A leucine sat on one strand of our target, right next to an aspartate, so that a binder arriving there met a greasy side chain and a negative charge side by side. The target was a putative ATP-dependent zinc protease domain-containing protein from Xanthomonadales, and the binder was a helical miniprotein of 70 residues.

The target sequence, possibly a single domain of the protein: MSPQDAPTTAASPVAVRTSLGWRERVSLPGLGIGSIKAKLDSGARSSSLHVEAIETFHAGGVLQVRFVVRLRRKLERYASCAAPVLDRRHVTDSGGHRSERWFIATEVEIAGQRFATEMNLSDRGAMMFPLLLGRSAIAGRFRIDPDLSYTCPRPPRVPTGHSPLRA

The starting binder: DLKDILEKEKNSKDPEFRRVGKKLLKLLEEKGFDNPSHKKMLKKIAKEPNPKKAMKLALAFMVQYYKDNQ

Modelled complex:
């Protein structure tokens, strides 16, 4: 094993995973969200998005869920979103509380990488981070450096969109 | 053929992939997969031996499928 080989492999994203801070700003393009704060939560199996006003409906014969994401707590900035339901499963939080939550599949964009992942929708109380990225999103894609925060450039200010569903 | 592939995935030993395989099979039964791009993605999922990688591919397929059928 030669240490001299490490510098050339450091340029390959597949061979060397990008290091992220314990918190980052990410985009959720499938939900029309250009920037949202996220915690990289390796203690959780699945990702979780904090939402309000969860309601299911059918469109085009597909079960959908609509909801609101608070983007800026003090500025009353919200995104109205909808997505097809992936399923409904029980989730146990870090406090041991078990609840049944809707899951969606949607794209996440972070550090120049865009990928589909699943996340549950949580309407529990106050959260410091509206998005928690769990192991199903992080594993095989990123390393976490607890000394770093917000390592990705902040995107330009753009209007936050609402769901691709128009009703 | 896609139905036979998805039936095999539904019976996978990996519980996460079995769950996704059931959802993909239900989509095939209800909506069909006539789009050649969708069929190509499904064949790639079926050929992937690692169930965790196959799950990632399946989620990407579902996102693309719903985009294409809005």

That leucine was target L86. The binder's fourth helix laid L59, M62, V63 and Y66 across the surrounding strands, flanked by K56 and K67, while its second helix supplied R19 and K23. Each variant was compared with its parent, meaning the best design up to that point. All the structures and all the shifts in binding were computed, and none was checked by measurement.

## Variant 1: M62S

We began on the fourth helix, and under M62S, predicted affinity for the target fell sharply. The methionine had rested against target L86, but with serine no reliable complex emerged. Serine was probably too short and polar to cover the leucine, and we kept the parent.

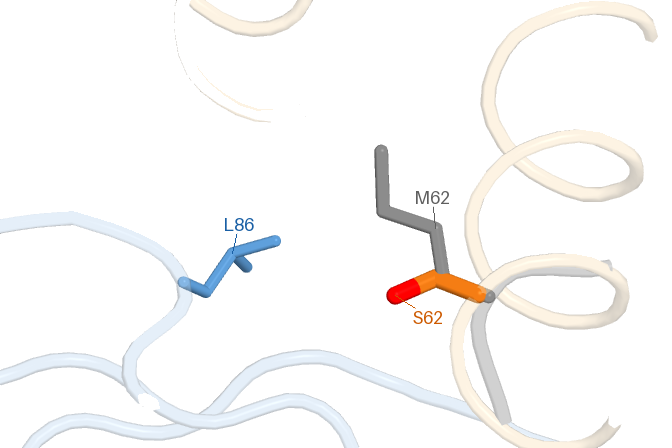
M62S beside target L86, with the old side chain in gray, the new one in orange and the target in blue. These views use one predicted model apiece and draw its polar contacts as dashes; the text goes by what most predictions agree on, which may be fewer bonds.

## Variant 2: M62Y

The predicted effect of M62Y was stronger binding. Tyrosine preserved the contact with target L86, reached target A105 as well, and formed a hydrogen bond to the backbone of target V85. A broad ring with a polar tip seemed to suit this mix of nonpolar side chains and available backbone. This variant became the parent.

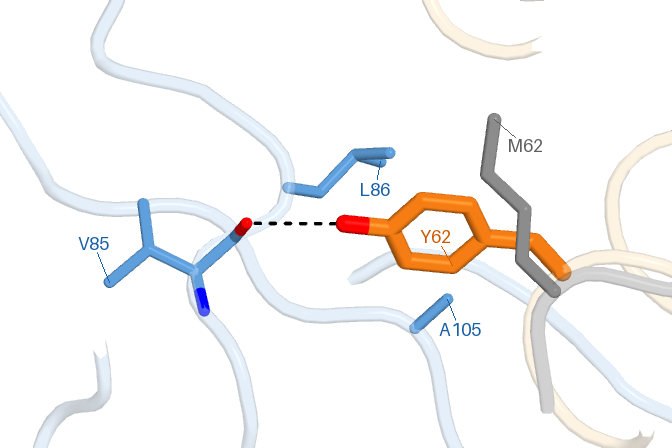
M62Y with target V85, L86 and A105.

## Variant 3: R19D

Once the binder acquired R19D, on its second helix, the complex was expected to be far less stable. Arginine had formed salt bridges with target D87 and E118, despite the nearby positive charge of target R89. The variant could not be placed with confidence, plausibly because aspartate turned attraction to those acids into repulsion. R19 stayed.

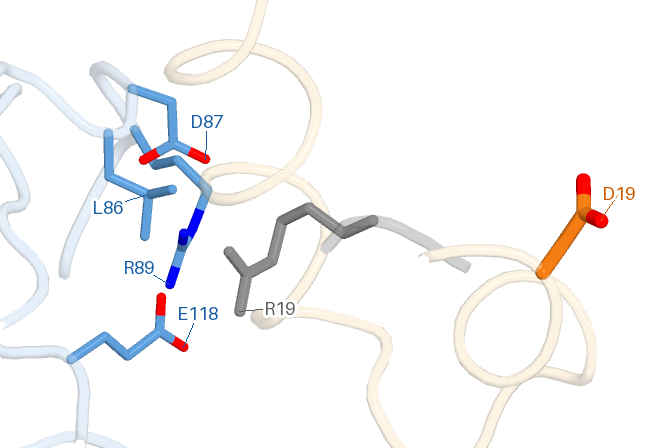
R19D laid onto the parent's pose, near target L86, D87, R89 and E118.

## Variant 4: V63R and Y66F

With V63R and Y66F applied to the fourth helix, modelled binding was greatly reduced. In the parent, V63 nestled among target A105, T106, E107 and A116, and Y66 lay on target V62 and P84. No convincing arrangement survived, and we dropped the pair. Arginine may have been too long for the valine's place, but this variant could not separate the two changes.

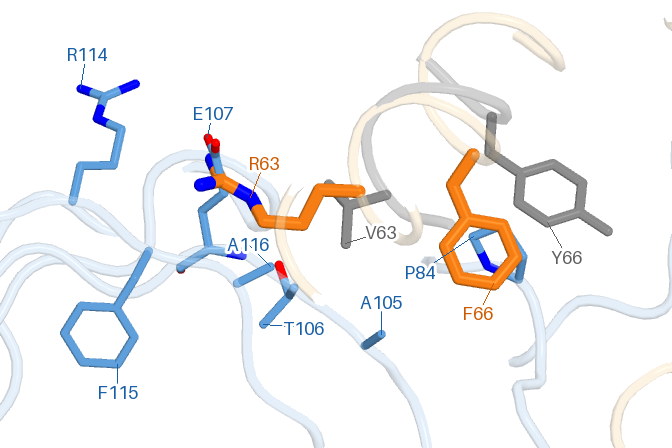
V63R and Y66F laid onto the parent's pose, with target residues including P84, A105, E107 and A116.

## Variant 5: L59F and Y66F

Under L59F and Y66F, computed affinity went down. Binder L59 had touched target T117 and E118, and phenylalanine there added target L86 and A116. Binder F66 still met target V62 and P84, as the tyrosine had. Wider contact thus brought no benefit, and the contacts did not reveal which change was responsible. Neither was kept.

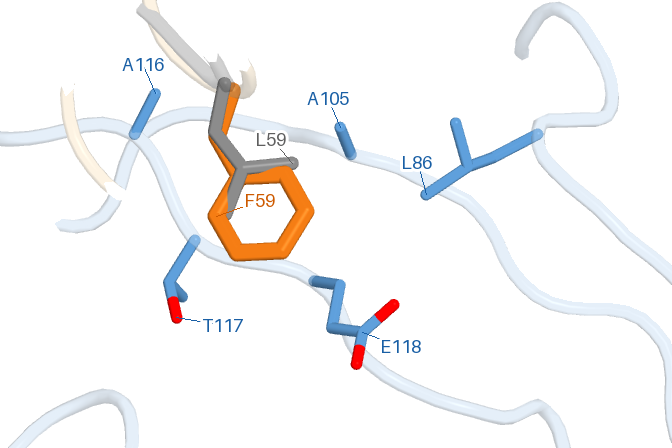
L59F with target L86, A105, A116, T117 and E118.

## Variant 6: Y62K

The expected effect of Y62K was much weaker binding. The tyrosine had covered target L86 and A105 and bonded to the backbone of target V85, whereas the lysine variant had no dependable placement. A flexible, charged chain was probably a poor cover for that nonpolar patch, and tyrosine remained.

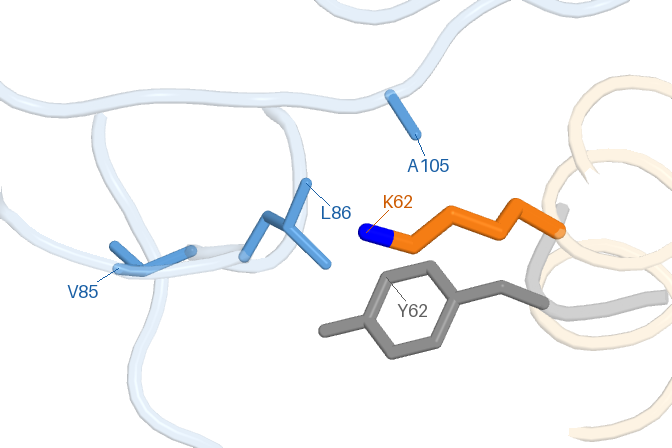
Y62K laid onto the parent's pose, beside target V85, L86 and A105.

## Variant 7: F33E and D34I

When the binder took on F33E and D34I, the complex was predicted to be more stable. Both positions lay in a binder loop, without lasting contact with the target before or after, so the contacts did not explain the gain. An effect on the binder's own fold was one possibility, though neither change could be credited alone. Both passed into the new parent.

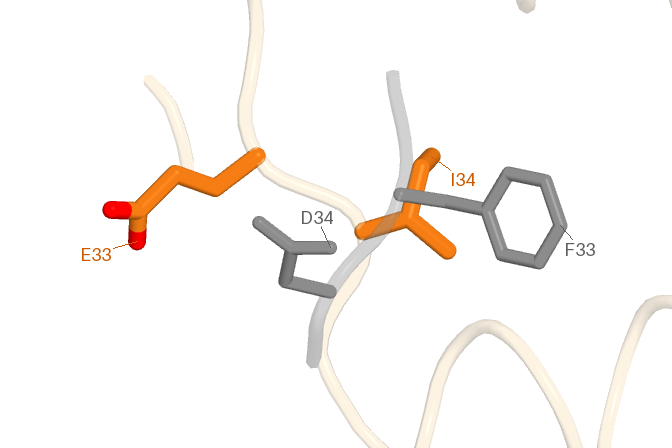
F33E and D34I, with the old binder laid onto the new pose and no target residue near enough to draw.

## Variant 8: K23R

With K23R applied to the second helix, predicted binding was roughly maintained. In this parent, the lysine leaned on target L86 and D87 and formed a salt bridge with the aspartate. Arginine retained only the leucine contact, which suggested that the bridge contributed little overall. With no clear gain, we kept the parent.

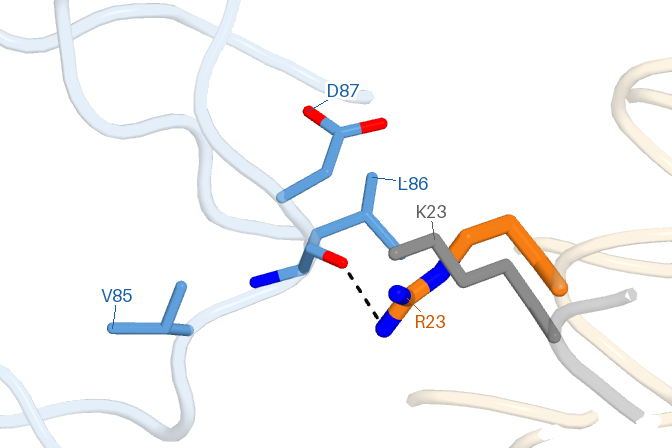
K23R with target V85, L86 and D87.

## Variant 9: R19K

Under R19K, modelled affinity dropped steeply. The charge was the same, yet where arginine had bridged target D87 and E118, lysine made no persistent contact at all. I would infer that reach and shape mattered, since arginine's broad, flat tip can donate hydrogen bonds to neighboring acids at once. Arginine was retained.

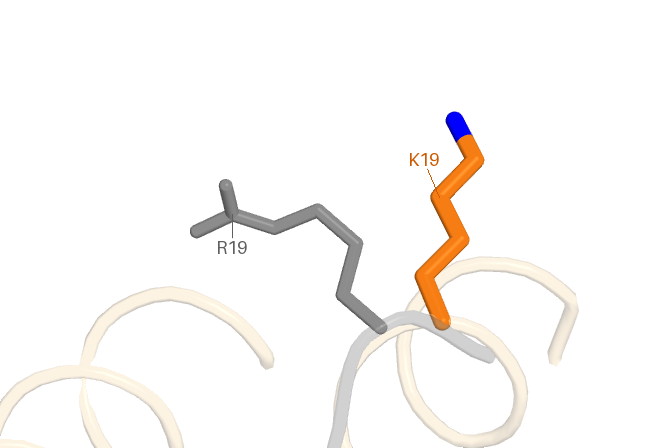
R19K, with the old binder laid onto the new pose and no target residue near enough to draw.

## Variant 10: L59D

The computed effect of L59D was far weaker binding. Leucine had lain against target T117 and E118, and with aspartate the binder found no well-defined position. The change probably both removed nonpolar packing and set a negative charge beside the target's glutamate. We left it behind.

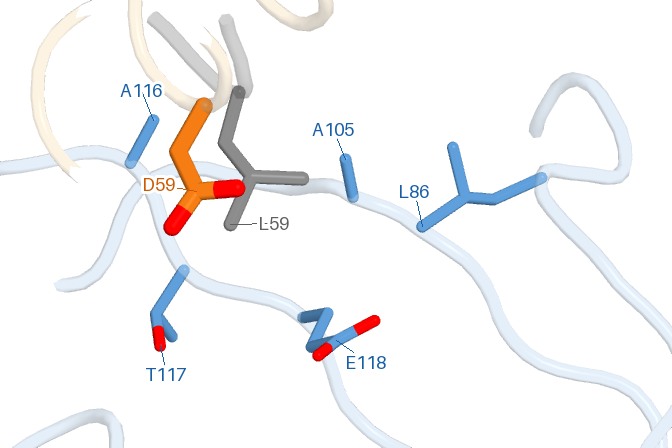
L59D laid onto the parent's pose, among target L86, A105, A116, T117 and E118.

## Variant 11: V63N

Once the binder carried V63N, the complex was expected to be much less stable. Valine's fit against target A105, T106, E107 and A116 gave way to an uncertain placement. Asparagine is only a little larger, so polarity was a likely cause: burying an amide is costly without hydrogen-bond partners. Valine stayed.

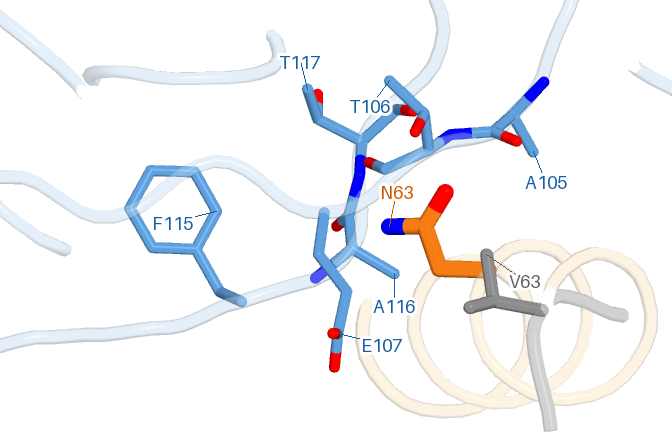
V63N laid onto the parent's pose, with target residues including A105, T106, E107 and A116.

## Variant 12: E30W and Y66S

With E30W and Y66S applied, predicted binding was severely reduced. In the binder's loop, E30 had only grazed target V62, and tryptophan settled against it. Meanwhile, serine at binder position 66 lost the tyrosine's contact with target V62 and scarcely reached target P84. Losing the ring seemed the likelier cause, though neither change was tested alone. We kept neither.

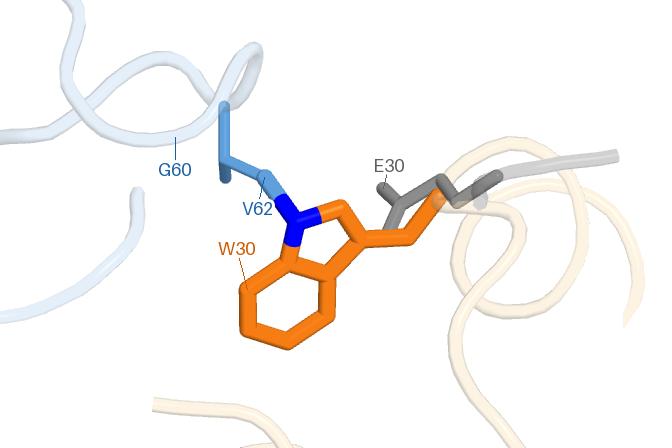
E30W with target G60 and V62.

## Variant 13: R19D and V63I

Under R19D and V63I, computed affinity fell a long way. The parent's R19 had paired with target D87 and E118, and its V63 had sat by target A105 and A116, but the variant gave no trustworthy complex and was set aside. R19D alone had already been very damaging in an earlier parent, so we learned little about isoleucine.

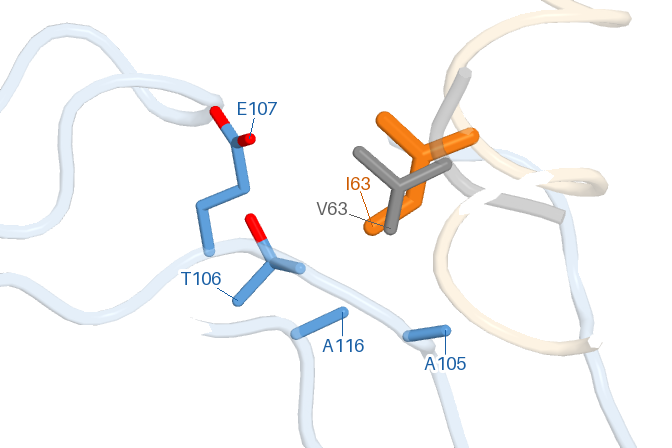
V63I with target A105, T106, E107 and A116.

## Variant 14: L59W

The predicted effect of L59W was much weaker binding. Leucine had fitted against target T117 and E118, while tryptophan left the binder's placement unresolved. Its double ring may have been too bulky to let the helix lie flat, a reading consistent with the milder loss in the variant containing L59F. Leucine remained.

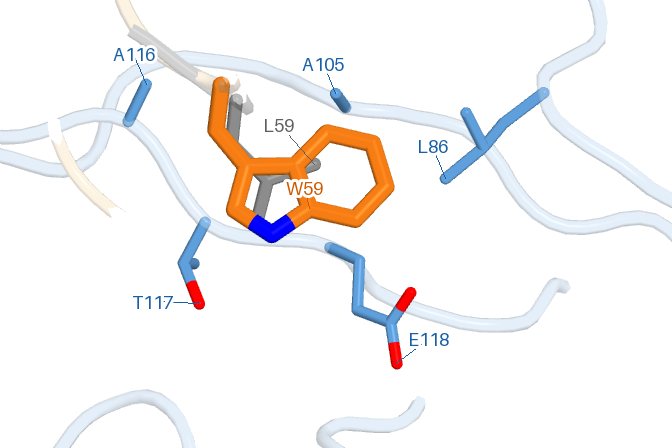
L59W with target L86, A105, A116, T117 and E118.

## Variant 15: R19K and V63E

When the binder acquired R19K and V63E, the modelled complex was far less stable, with no reliable geometry. Lysine at binder position 19 had already failed to hold target D87 and E118. Glutamate now also put an acid where valine had touched target A105, A116 and the acidic E107. Either change might have sufficed, and both were discarded.

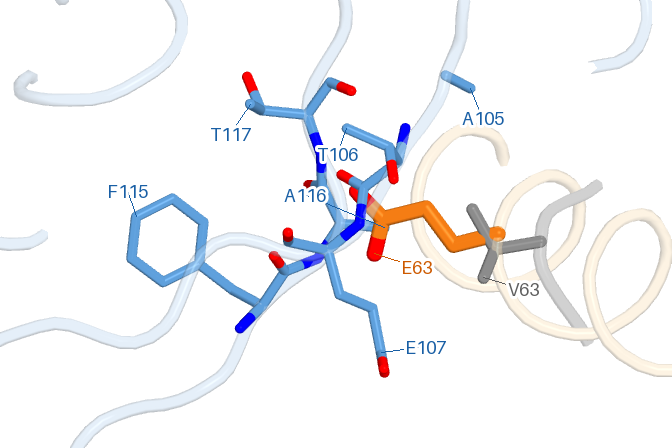
V63E laid onto the parent's pose, with target residues including A105, T106, E107 and A116.

## Variant 16: Y62A

With Y62A applied, binding was expected to be greatly reduced. In this parent's model, the tyrosine's steady contact was with target L86, and alanine left no credible docking. As with serine earlier, a small side chain probably could not cover the leucine, even though this one was nonpolar. We kept tyrosine.

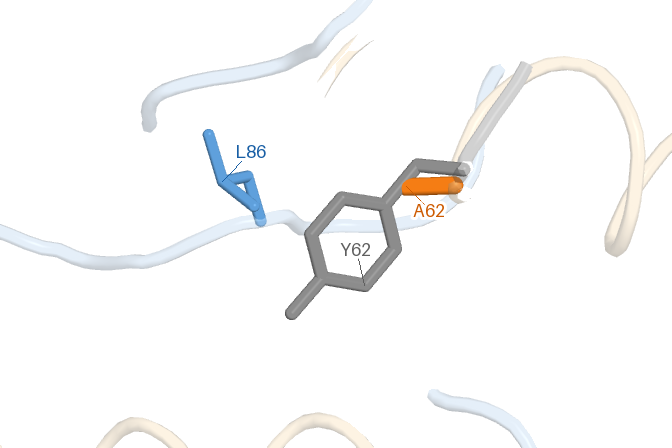
Y62A beside target L86.

## Variant 17: K23M

Under K23M, predicted affinity went up. Methionine stayed against target L86 while giving up the lysine's contact and salt bridge with target D87. Arginine had lost that bridge too, without a gain, so the advantage plausibly came from placing an uncharged, greasy chain beside the leucine. This variant became the parent.

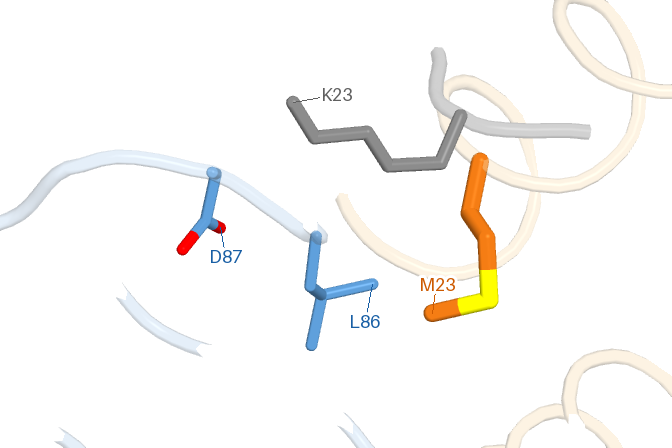
K23M with target L86 and D87.

## Variant 18: R19Q and M23V

The expected effect of R19Q and M23V was weaker binding. Glutamine merely brushed target D87 and R89, losing arginine's salt bridges, while valine touched target L86 as methionine had. Elsewhere, binder K22 gained a salt bridge with target D87, which may have made the loss milder than with other replacements of R19. The two changes could not be disentangled, and neither was kept.

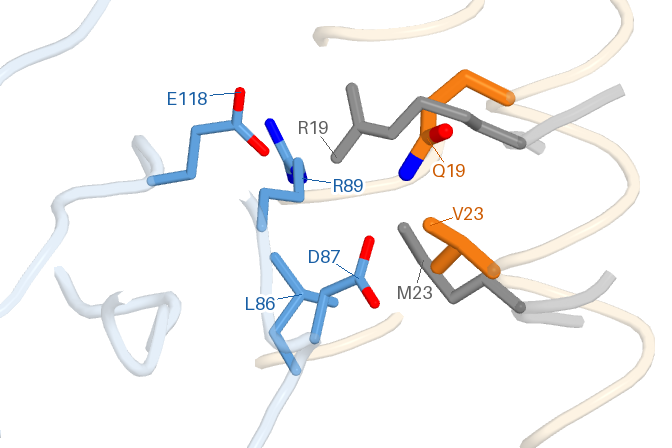
R19Q and M23V with target L86, D87, R89 and E118.

## Variant 19: K67G

Once the binder took on K67G, near the end of its fourth helix, the complex was predicted to be far less stable. Lysine had formed a salt bridge with target E107, despite lying near target R114, and the glycine variant could not be positioned reliably. Glycine removed that charge and may also have loosened the helix. The parent stood.

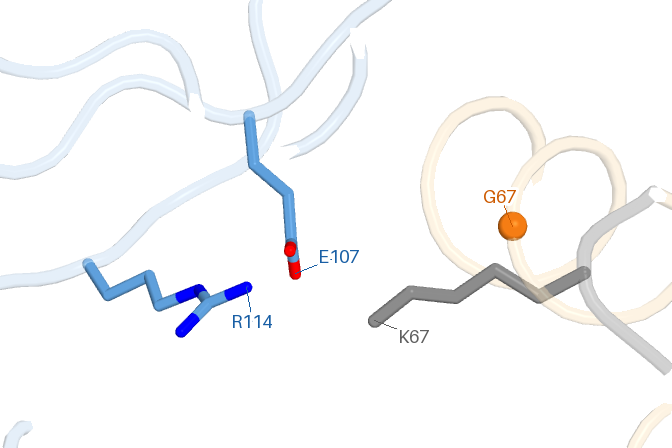
K67G laid onto the parent's pose, beside target E107 and R114.

## What the predictions favored

The best design overall carried K23M, F33E, D34I and M62Y, and its predicted binding was far better than that of the start.

Its sequence: DLKDILEKEKNSKDPEFRRVGKMLLKLLEEKGEINPSHKKMLKKIAKEPNPKKAMKLALAFYVQYYKDNQ

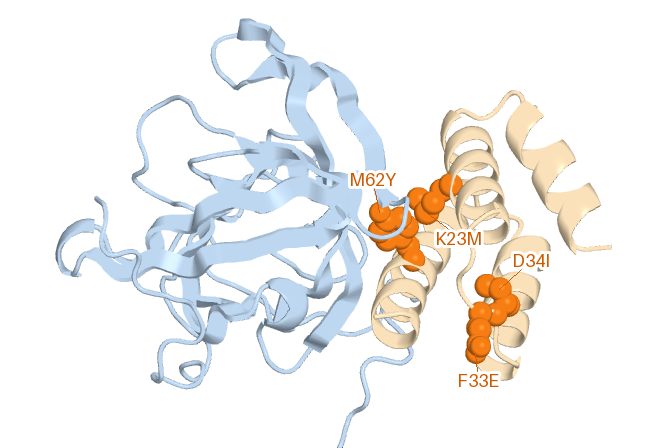
The whole final complex, with the target in pale blue, the binder in pale orange and the side chains that differ from the start as orange spheres.

So we came back to the leucine. Around target L86, the predictions favored generous nonpolar cover, from methionine at binder position 23 and tyrosine at 62, the latter also reaching target A105 and the backbone of target V85. Next door, the target's D87 and E118 were best served by arginine at binder position 19.

Along the binder's fourth helix, the favored side chains were a medium-sized leucine at 59 against target T117 and E118, a compact valine at 63 by target A105 and A116, and a lysine at 67 paired with target E107. Tyrosine at 66 covered target V62 and P84, although it was only ever changed alongside another residue. Binder K56 bonded to the backbone of target A139 but was never varied, and the loop pair E33 and I34 helped without any steady contact.

As for what to avoid in the binder, the predictions argued against small residues or lysine at 62, an acid or a bulky ring at 59, polar side chains at 63, glycine at 67, and giving up the arginine at 19, even for a lysine of the same charge.